The target is a prevent-host-death protein from Actinomycetes, or possibly one domain of it. The site is a mostly helical surface with adjoining loops, and the binder is a 116-residue nanobody. All structures and binding effects described here are computed, and none is measured.

Target sequence: MTARAFPFSDLIRKQTAVFPALADADVVLERRDAENLVLSRAERFEAKDAAVRLLARTVAIIAKSNRGLAEDVFAQELPWLTWLPEEGRVEAVAELLDQLIAGAATGLFTPFARDLIAWQHTAEIHARPELAHRLAGPFEEHDFTEVSRPLDGDDETA

Starting nanobody: QVQLVESGGGLVQPGGRLRLSCAASGFTGSNYSMQWYRQSPGTERELVAAISASGSYTDYGDSVKGRFTISRDNAKTTVYLEMNSLKPEDTATYYCSAGRHFRAYWGRGTQVTVSS

A model of the two together, with the target as the first chain:
Amino acid sequence: MTARAFPFSDLIRKQTAVFPALADADVVLERRDAENLVLSRAERFEAKDAAVRLLARTVAIIAKSNRGLAEDVFAQELPWLTWLPEEGRVEAVAELLDQLIAGAATGLFTPFARDLIAWQHTAEIHARPELAHRLAGPFEEHDFTEVSRPLDGDDETA
Amino acid sequence: QVQLVESGGGLVQPGGRLRLSCAASGFTGSNYSMQWYRQSPGTERELVAAISASGSYTDYGDSVKGRFTISRDNAKTTVYLEMNSLKPEDTATYYCSAGRHFRAYWGRGTQVTVSS
């Protein structure tokens, strides 16, 4: 869902533009040198929170009964997992599912959201073979081009 | 728990300079390289610079060679990206990354905007 965005200063200076936009959707407040903020009607926020908690608890119950099924279904919703090596894909699914289950228990989904984004970005790098070897395991010196740029001017032997 | 925190982004004019920092914490062991990537909306994440665990080897994306310098401090807990001669096409969110065991850890990113 795409929320309307306003500069943060509009919350102070142009309330007649910002507050009516809340009737239809959440509002994004953009800040110059900081994270964007979201302004939301309490009723809408609470409704979403309740739905998310119910859905997350439902997934947790399914995972307790049949972990393999829960992992398979969960993975189907994340098609970029196919870009990861098999070992990475198995780890990503297990970790993300565990984070979601932990969120259901605690009400805090920030660790899940952070790890989801991180795994997606990792998968995107793996989809590019020229970059993938830098992520495949412990980085070794020979995995980098030794095309250093000596900055002391000793590159000229003449 | 591994954390990477970027800082130093902002609005700057063409030809200007910025220095990005990435503070790393929570690593067990120290044999990992550090990288900077960047991404604009609608594009793929692009390698900007990488530095080996020892700091002895660096790599740069073609579009930034000669203008950007990656370094890390003696404690190897912070990596830097010195950006000179900035151009509008350098506008992007810059992400710090550290790689280990097929898994990358990522910071939240810091925005760099190059505009007059």
């Amino acid at each position: 869902m795409t929320a309307r965005a306003f500069p943060f200063s509009d919350l102070i200076r142009k309330q007649t533009a910002v507050f009516p936009a809340l009737a239809d959707a959440d509002v994004v407040l953009e800040r110059r040198d900081a994270e964007n903020l979201v302004l939301s009607r309490a009723e809408r926020f609470e409704a979403k929170d309740a739905a998310v908690r119910l859905l997350a608890r439902t997934v947790a119950i399914i995972a307790k009964s049949n972990r393999g099924l829960a992992e398979d279904v969960f993975a189907q919703e994340l098609p970029w997992l196919t870009w990861l090596p098999e070992e990475g894909r198995v780890e990503a699914v297990a970790e993300l599912l565990d984070q979601l289950i932990a969120g259901a228990a605690t009400g805090l989904f920030t660790p899940f959201a952070r790890d989801l984004i991180a795994w997606q970005h990792t998968a995107e790098i793996h989809a590019r073979p020229e970059l993938a070897h830098r992520l495949a395991g412990p980085f070794e010196e020979h995995d980098f081009t030794e095309v250093s740029r000596p900055l002391d001017g000793d590159d000229e032997t003449a | 728990q591994v954390q990477l925190v970027e800082s130093g982004g902002g609005l700057v004019q063409p030809g200007g300079r910025l220095r990005l920092s990435c503070a790393a914490s929570g690593f067990t062991g120290s044999n990992y390289s550090m990288q900077w990537y960047r991404q604009s909306p609608g594009t793929e994440r692009e390698l900007v610079a990488a530095i080996s665990a020892s700091g002895s080897y660096t790599d740069y994306g073609d579009s930034v060679k000669g203008r950007f310098t990656i370094s890390r401090d003696n404690a190897k807990t912070t990596v830097y990206l010195e950006m000179n001669s900035l151009k509008p096409e350098d506008t992007a969110t810059y992400y710090c990354s550290a790689g280990r065991h097929f898994r990358a850890y990522w910071g939240r990113g810091t925005q760099v905007t190059v505009s007059s």

Numbering runs sequentially along each chain, without an antibody scheme. The starting nanobody meets the target with its CDR loops and its framework, where Trp106 lies against the target's Ala118, His121 and Ile125. Every edit is in the binder, and each variant is compared with the working design, the best one so far.

## Tyr32Ile

Tyr32, in CDR1, has no lasting contact with the target. With isoleucine there, predicted binding is essentially unchanged, and tyrosine stays. The pose shifts, but Ile32 finds no partner either, which probably explains the indifference.

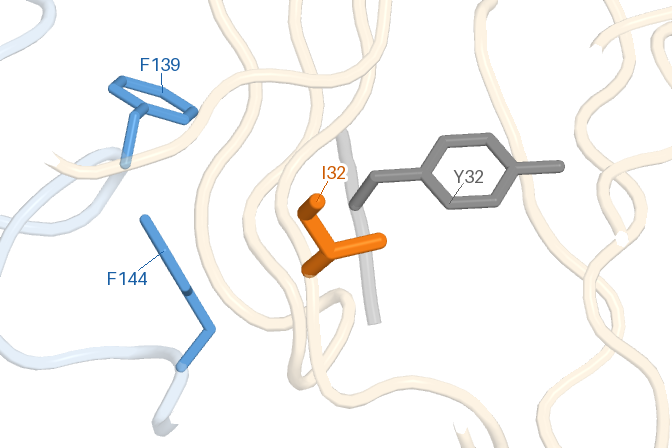
Tyr32Ile near the target's Phe139 and Phe144, with the old side chain gray, the new one orange and target residues blue. The close-ups each come from a single predicted structure, whose polar contacts are dashed; some don't hold up in repeat predictions, and the text doesn't count them.

## Phe102Tyr

Phe102, in CDR3, rests against the target's Glu87. Adding a hydroxyl is predicted to boost binding, and Tyr102 joins the working design.

In an adjusted pose, the ring lies against the target's Pro85, Glu87, Gly88 and Glu91. It hydrogen-bonds to Glu91, with a backbone hydrogen bond to His126 as well. Tyrosine likely suits this acidic patch because it keeps the flat ring while offering a donor to a carboxylate.

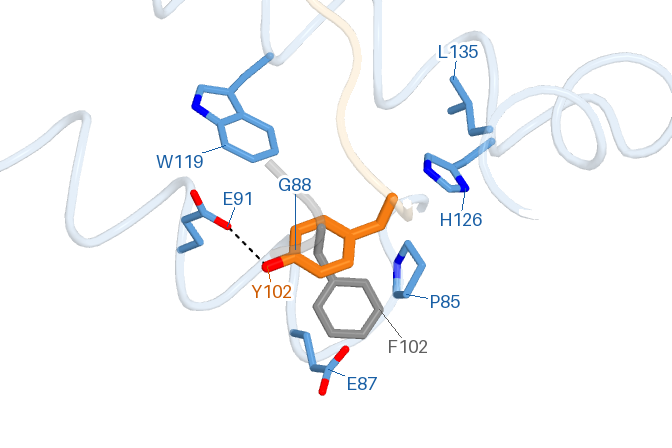
Phe102Tyr with target residues including Pro85, Glu87, Glu91 and His126.

## Thr28Arg and Tyr102Leu

Thr28, in CDR1, makes no steady contact, while Tyr102 holds the patch around the target's Glu91. This variant ranks lower and is dropped.

Arg28 engages nothing, and Leu102 keeps only the Glu87 contact. The binder's Arg103 also trades its salt bridge to the target's Glu91 for one to Asp115. Losing the tyrosine is the likelier cause, though the edits are not separated here.

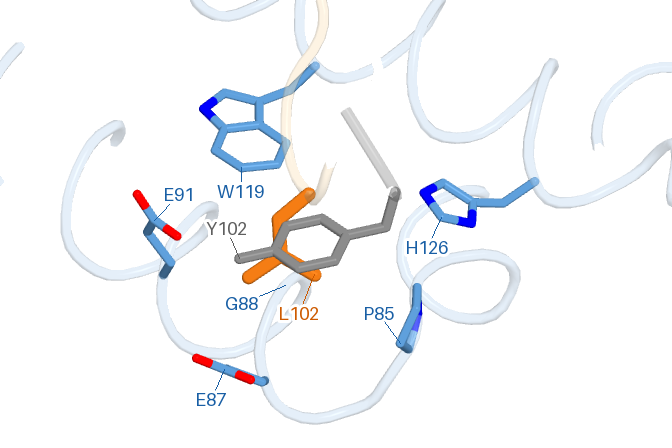
Tyr102Leu with target residues including Glu87, Glu91 and His126.

## Tyr57Ile

Tyr57, in CDR2, has no steady partner in the working design. Isoleucine leaves predicted binding about level and is not kept. It just grazes the target's Phe144, and the contacts gained and lost elsewhere as the pose moves seem to balance.

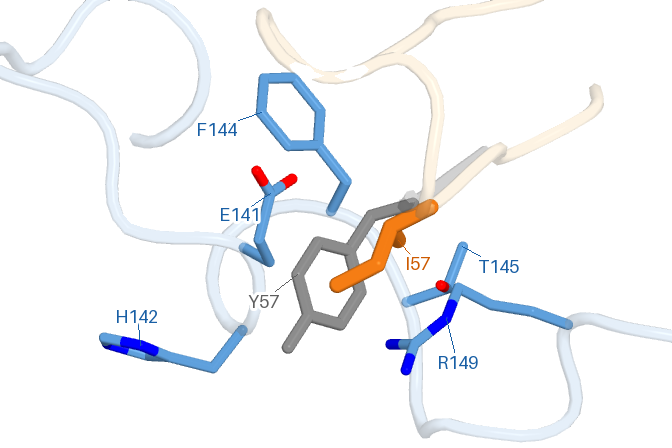
Tyr57Ile near the target's Glu141, His142 and Phe144, with the old binder laid onto the new pose.

## Ala50Phe

Ala50, in CDR2, only brushes the target's Arg134. The phenylalanine variant ranks about the same, so alanine remains. The ring does settle against the target's Arg134 and Phe139, so there is room for it, but the contacts do not explain why this brings no gain.

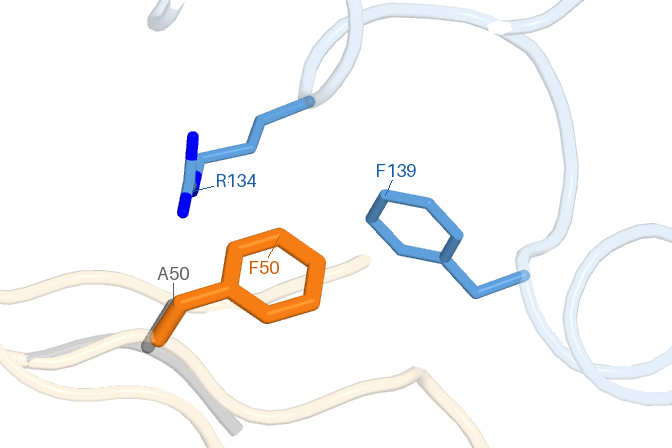
Ala50Phe beside the target's Arg134 and Phe139.

## Gln35Ser and Tyr105Ser

Gln35, in CDR1, lightly touches the target's Arg134, and Tyr105, in CDR3, has no stable contact. By the model, the double serine variant is far less likely to bind, and it is discarded.

No reliable pose emerges, and the sparse original contacts do not account for such a drop. Either residue might support the shape of CDR3, but neither is tested alone.

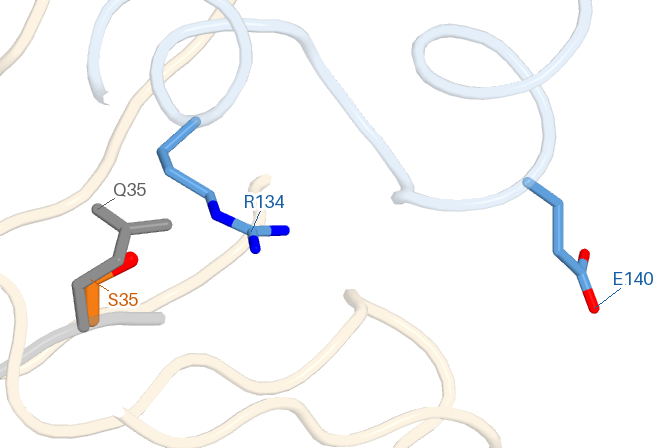
Gln35Ser near the target's Arg134 and Glu140.

## Thr28Ser

Thr28 has no regular contact with the target. Trimming it to serine makes no real difference to predicted binding, and threonine stays. Ser28 is equally unengaged. The binder's Arg108 loses its salt bridge to the target's Glu35 at no apparent cost.

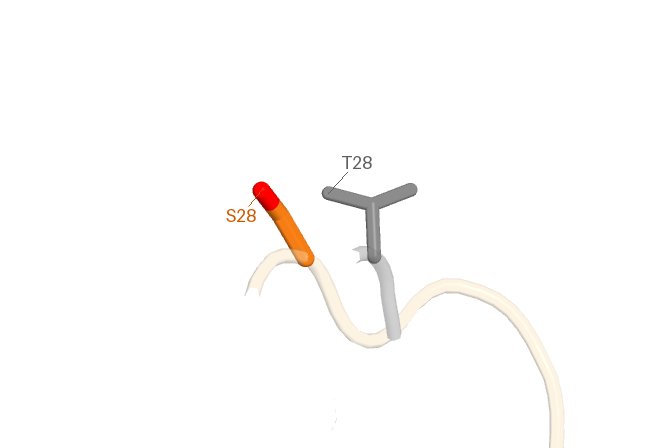
Thr28Ser, with the old binder laid onto the new pose and no target residue close enough to draw.

## Arg103His

Arg103, in CDR3, forms salt bridges with the target's Glu91 and Glu95 and leans on Trp119. With histidine, predicted binding is reduced, so arginine is retained.

His103 keeps the Trp119 contact but neither salt bridge. Being shorter and mostly uncharged, it probably cannot satisfy the glutamates.

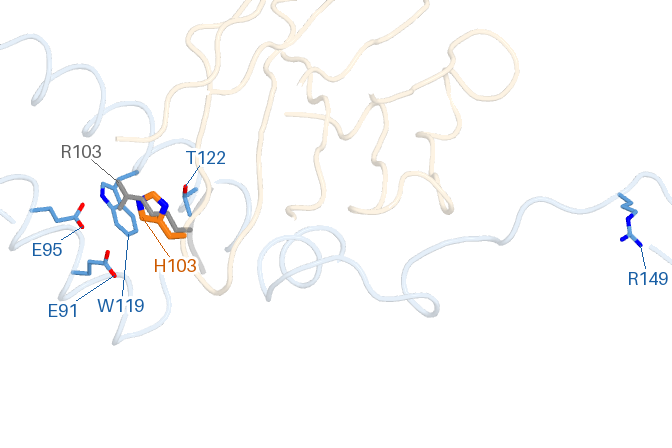
Arg103His with target residues including Glu91, Glu95 and Trp119.

## Tyr57Leu

Tyr57 still lacks a steady partner. Predicted binding is roughly unchanged with leucine, which is not adopted. Leu57 only skims the target's Phe139, suggesting that an aliphatic side chain finds little to grip here.

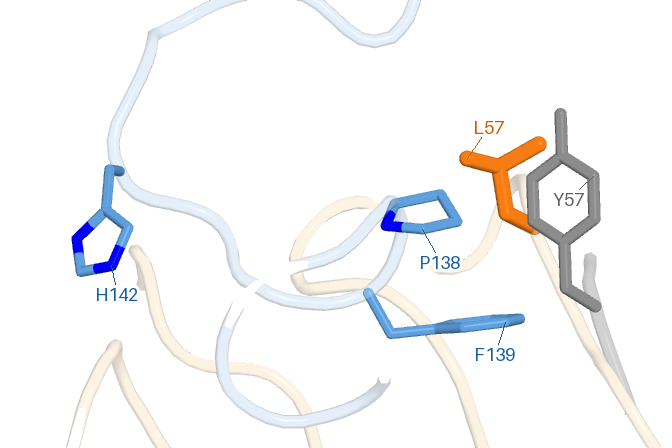
Tyr57Leu near the target's Pro138, Phe139 and His142.

## Ala104Ile

Ala104, in CDR3, sits against the target's Thr122 and makes a backbone hydrogen bond to it. Isoleucine is predicted to stabilize the complex and enters the working design.

Ile104 keeps both interactions and also reaches the target's Ile125. The larger branched side chain likely covers nonpolar surface that alanine leaves open. The pose adjusts too, bringing the binder's Ser52 against the target's Phe139.

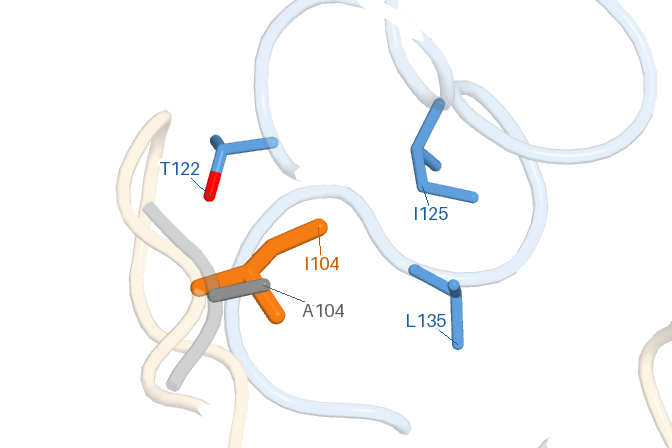
Ala104Ile among the target's Thr122, Ile125 and Leu135.

## Ser56Glu and Arg103Ile

Ser56, in CDR2, makes no consistent contact, whereas Arg103 bridges the target's Glu91 and Glu95. Together the edits are predicted to diminish binding sharply, and neither is kept.

Glu56 finds no partner. Ile103 touches the target's Glu91 and Trp119 but has no charge to offer. The lost salt bridges are the probable cause, in line with the histidine result, although a contribution from Glu56 cannot be excluded.

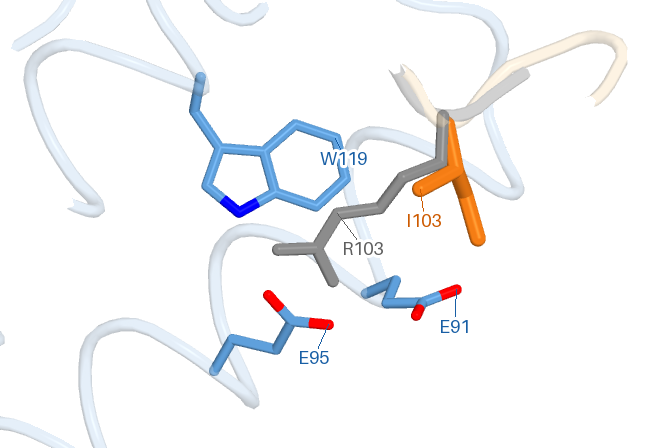
Arg103Ile beside the target's Glu91, Glu95 and Trp119.

## Ser56Asp

Ser56, again without a steady partner, is now edited alone. The variant ranks level with the working design, which keeps serine. Asp56 makes no lasting contact either. An acid seems tolerated here, which points further toward position 103 as the source of the previous loss.

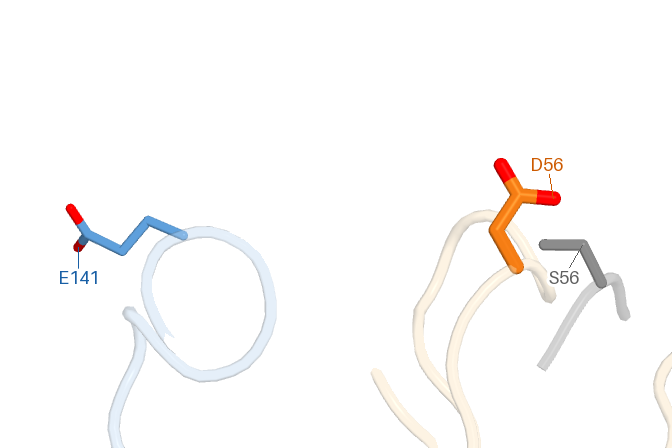
Ser56Asp near the target's Glu141.

## Tyr102Leu

Tyr102 covers the target's Pro85, Glu87, Gly88 and Glu91. With leucine as the sole edit, predicted binding is greatly reduced, and tyrosine stays.

The model can no longer place the binder with confidence. Leucine is hydrophobic but has neither the flat ring nor the hydroxyl, so nonpolar bulk alone appears insufficient for this patch.

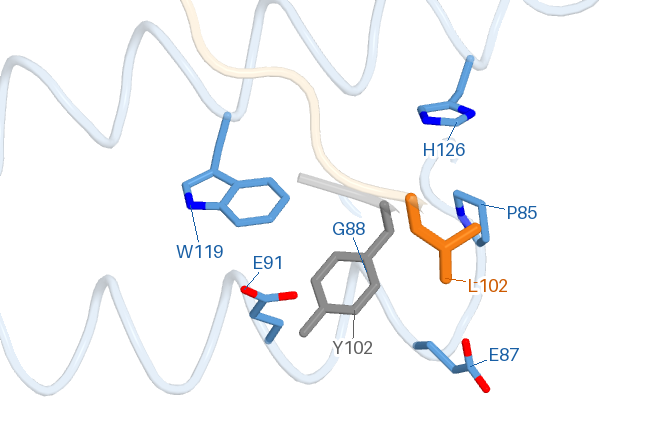
Tyr102Leu with target residues including Pro85, Gly88, Glu91 and His126.

## Arg103Ser

Arg103 pairs with the target's Glu91 and Glu95 while resting on Trp119. Serine is predicted to destabilize the complex severely and is rejected.

No dependable pose remains to inspect. Serine gives up both the charge and the long side chain, which plausibly removes the salt bridges and the tryptophan contact at once.

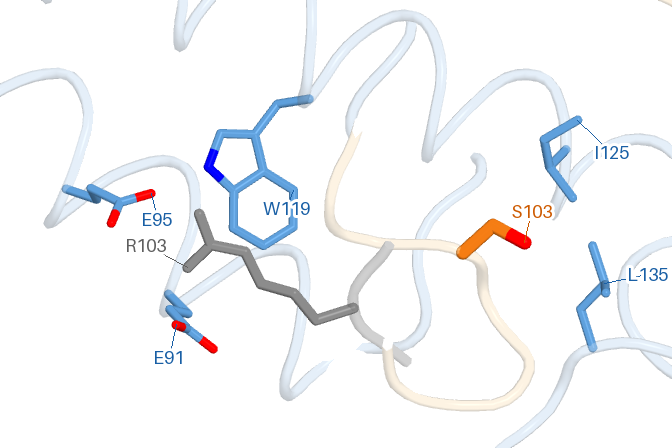
Arg103Ser with target residues including Glu91, Glu95 and Trp119, with the variant laid onto the earlier design's pose.

## Ala50Leu and Tyr102Gly

Ala50 now grazes the target's Phe139, and Tyr102 is hydrogen-bonded to Glu91. This pair ranks lower and is set aside.

Leu50 makes fuller contact with Phe139, while Gly102 only brushes the target's Pro85, Thr122 and His126. The missing tyrosine is the likely liability. The drop is milder than with Tyr102Leu alone, but whether Leu50 compensates or glycine is better tolerated is unresolved.

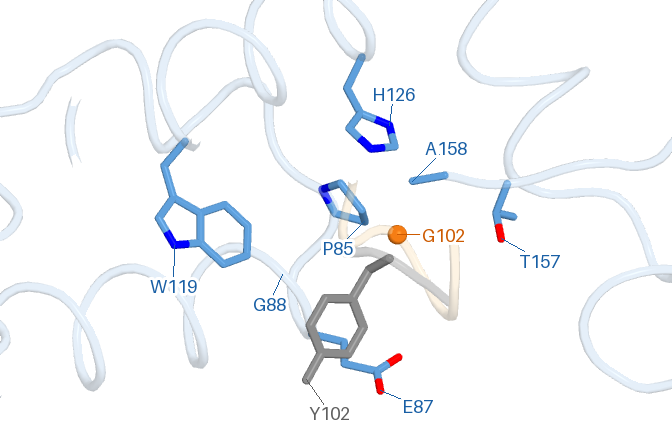
Tyr102Gly with target residues including Pro85, Glu87 and His126.

## Tyr57Lys and Gly99Ala

In the current pose, Tyr57 lies against the target's Phe139, and Gly99, in CDR3, has no steady contact. Predicted binding is improved, and both edits are carried forward.

The new contacts are faint: Lys57 skims the target's Pro138, Phe139 and Glu141, and Ala99 brushes Leu135. The binder's Leu47 also regains contact with the target's Arg134. Lysine may benefit from the nearby glutamate, and alanine may stiffen CDR3, but neither edit can be credited alone.

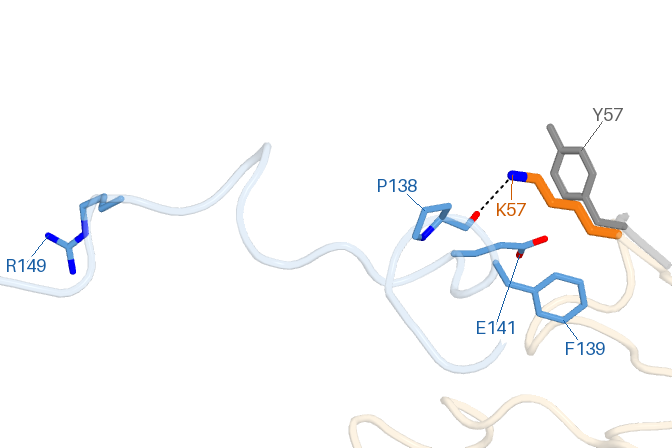
Tyr57Lys near the target's Pro138, Phe139, Glu141 and Arg149.

## The resulting design

The best design carries Tyr57Lys, Gly99Ala, Phe102Tyr and Ala104Ile. It ranks far higher than the start, with moderate confidence in its predicted interface.

Final nanobody: QVQLVESGGGLVQPGGRLRLSCAASGFTGSNYSMQWYRQSPGTERELVAAISASGSKTDYGDSVKGRFTISRDNAKTTVYLEMNSLKPEDTATYYCSAARHYRIYWGRGTQVTVSS

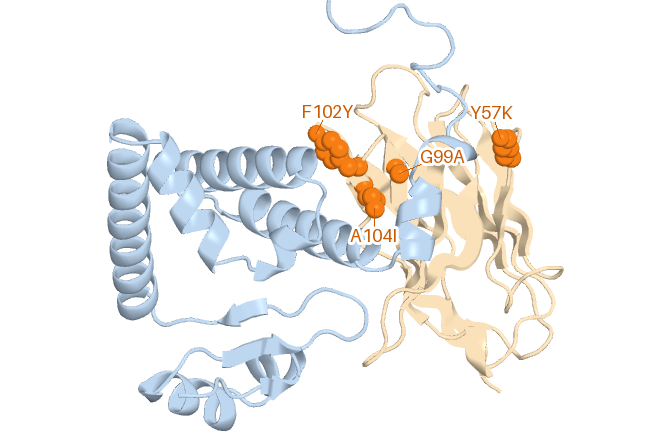
The whole final complex, with the target pale blue, the binder pale orange and side chains that differ from the start as orange spheres.

## What this target wants

The predictions favor an interface anchored by CDR3. Binder position 102 does best with tyrosine, whose ring and hydroxyl suit the target's Pro85 to Glu91 patch. Position 103 wants arginine's long, positive side chain for Glu91, Glu95 and Trp119. Position 104 prefers isoleucine to alanine against Thr122, Ile125 and Leu135. Lys57 and Ala99 are favored as a pair.

Around this core, the binder's Trp106 and Arg45 meet the target's His121, while its Glu44 and Asp59 pair with the target's Arg128 and Arg134. These contacts are present in both the starting and final designs, but no variant tests them.

The predictions argue against removing the tyrosine at 102, losing the charge at 103, or changing Gln35 and Tyr105 to serine together. The single edits tried at binder positions 28, 32, 50, 56 and 57 make little difference, even when they add visible contact.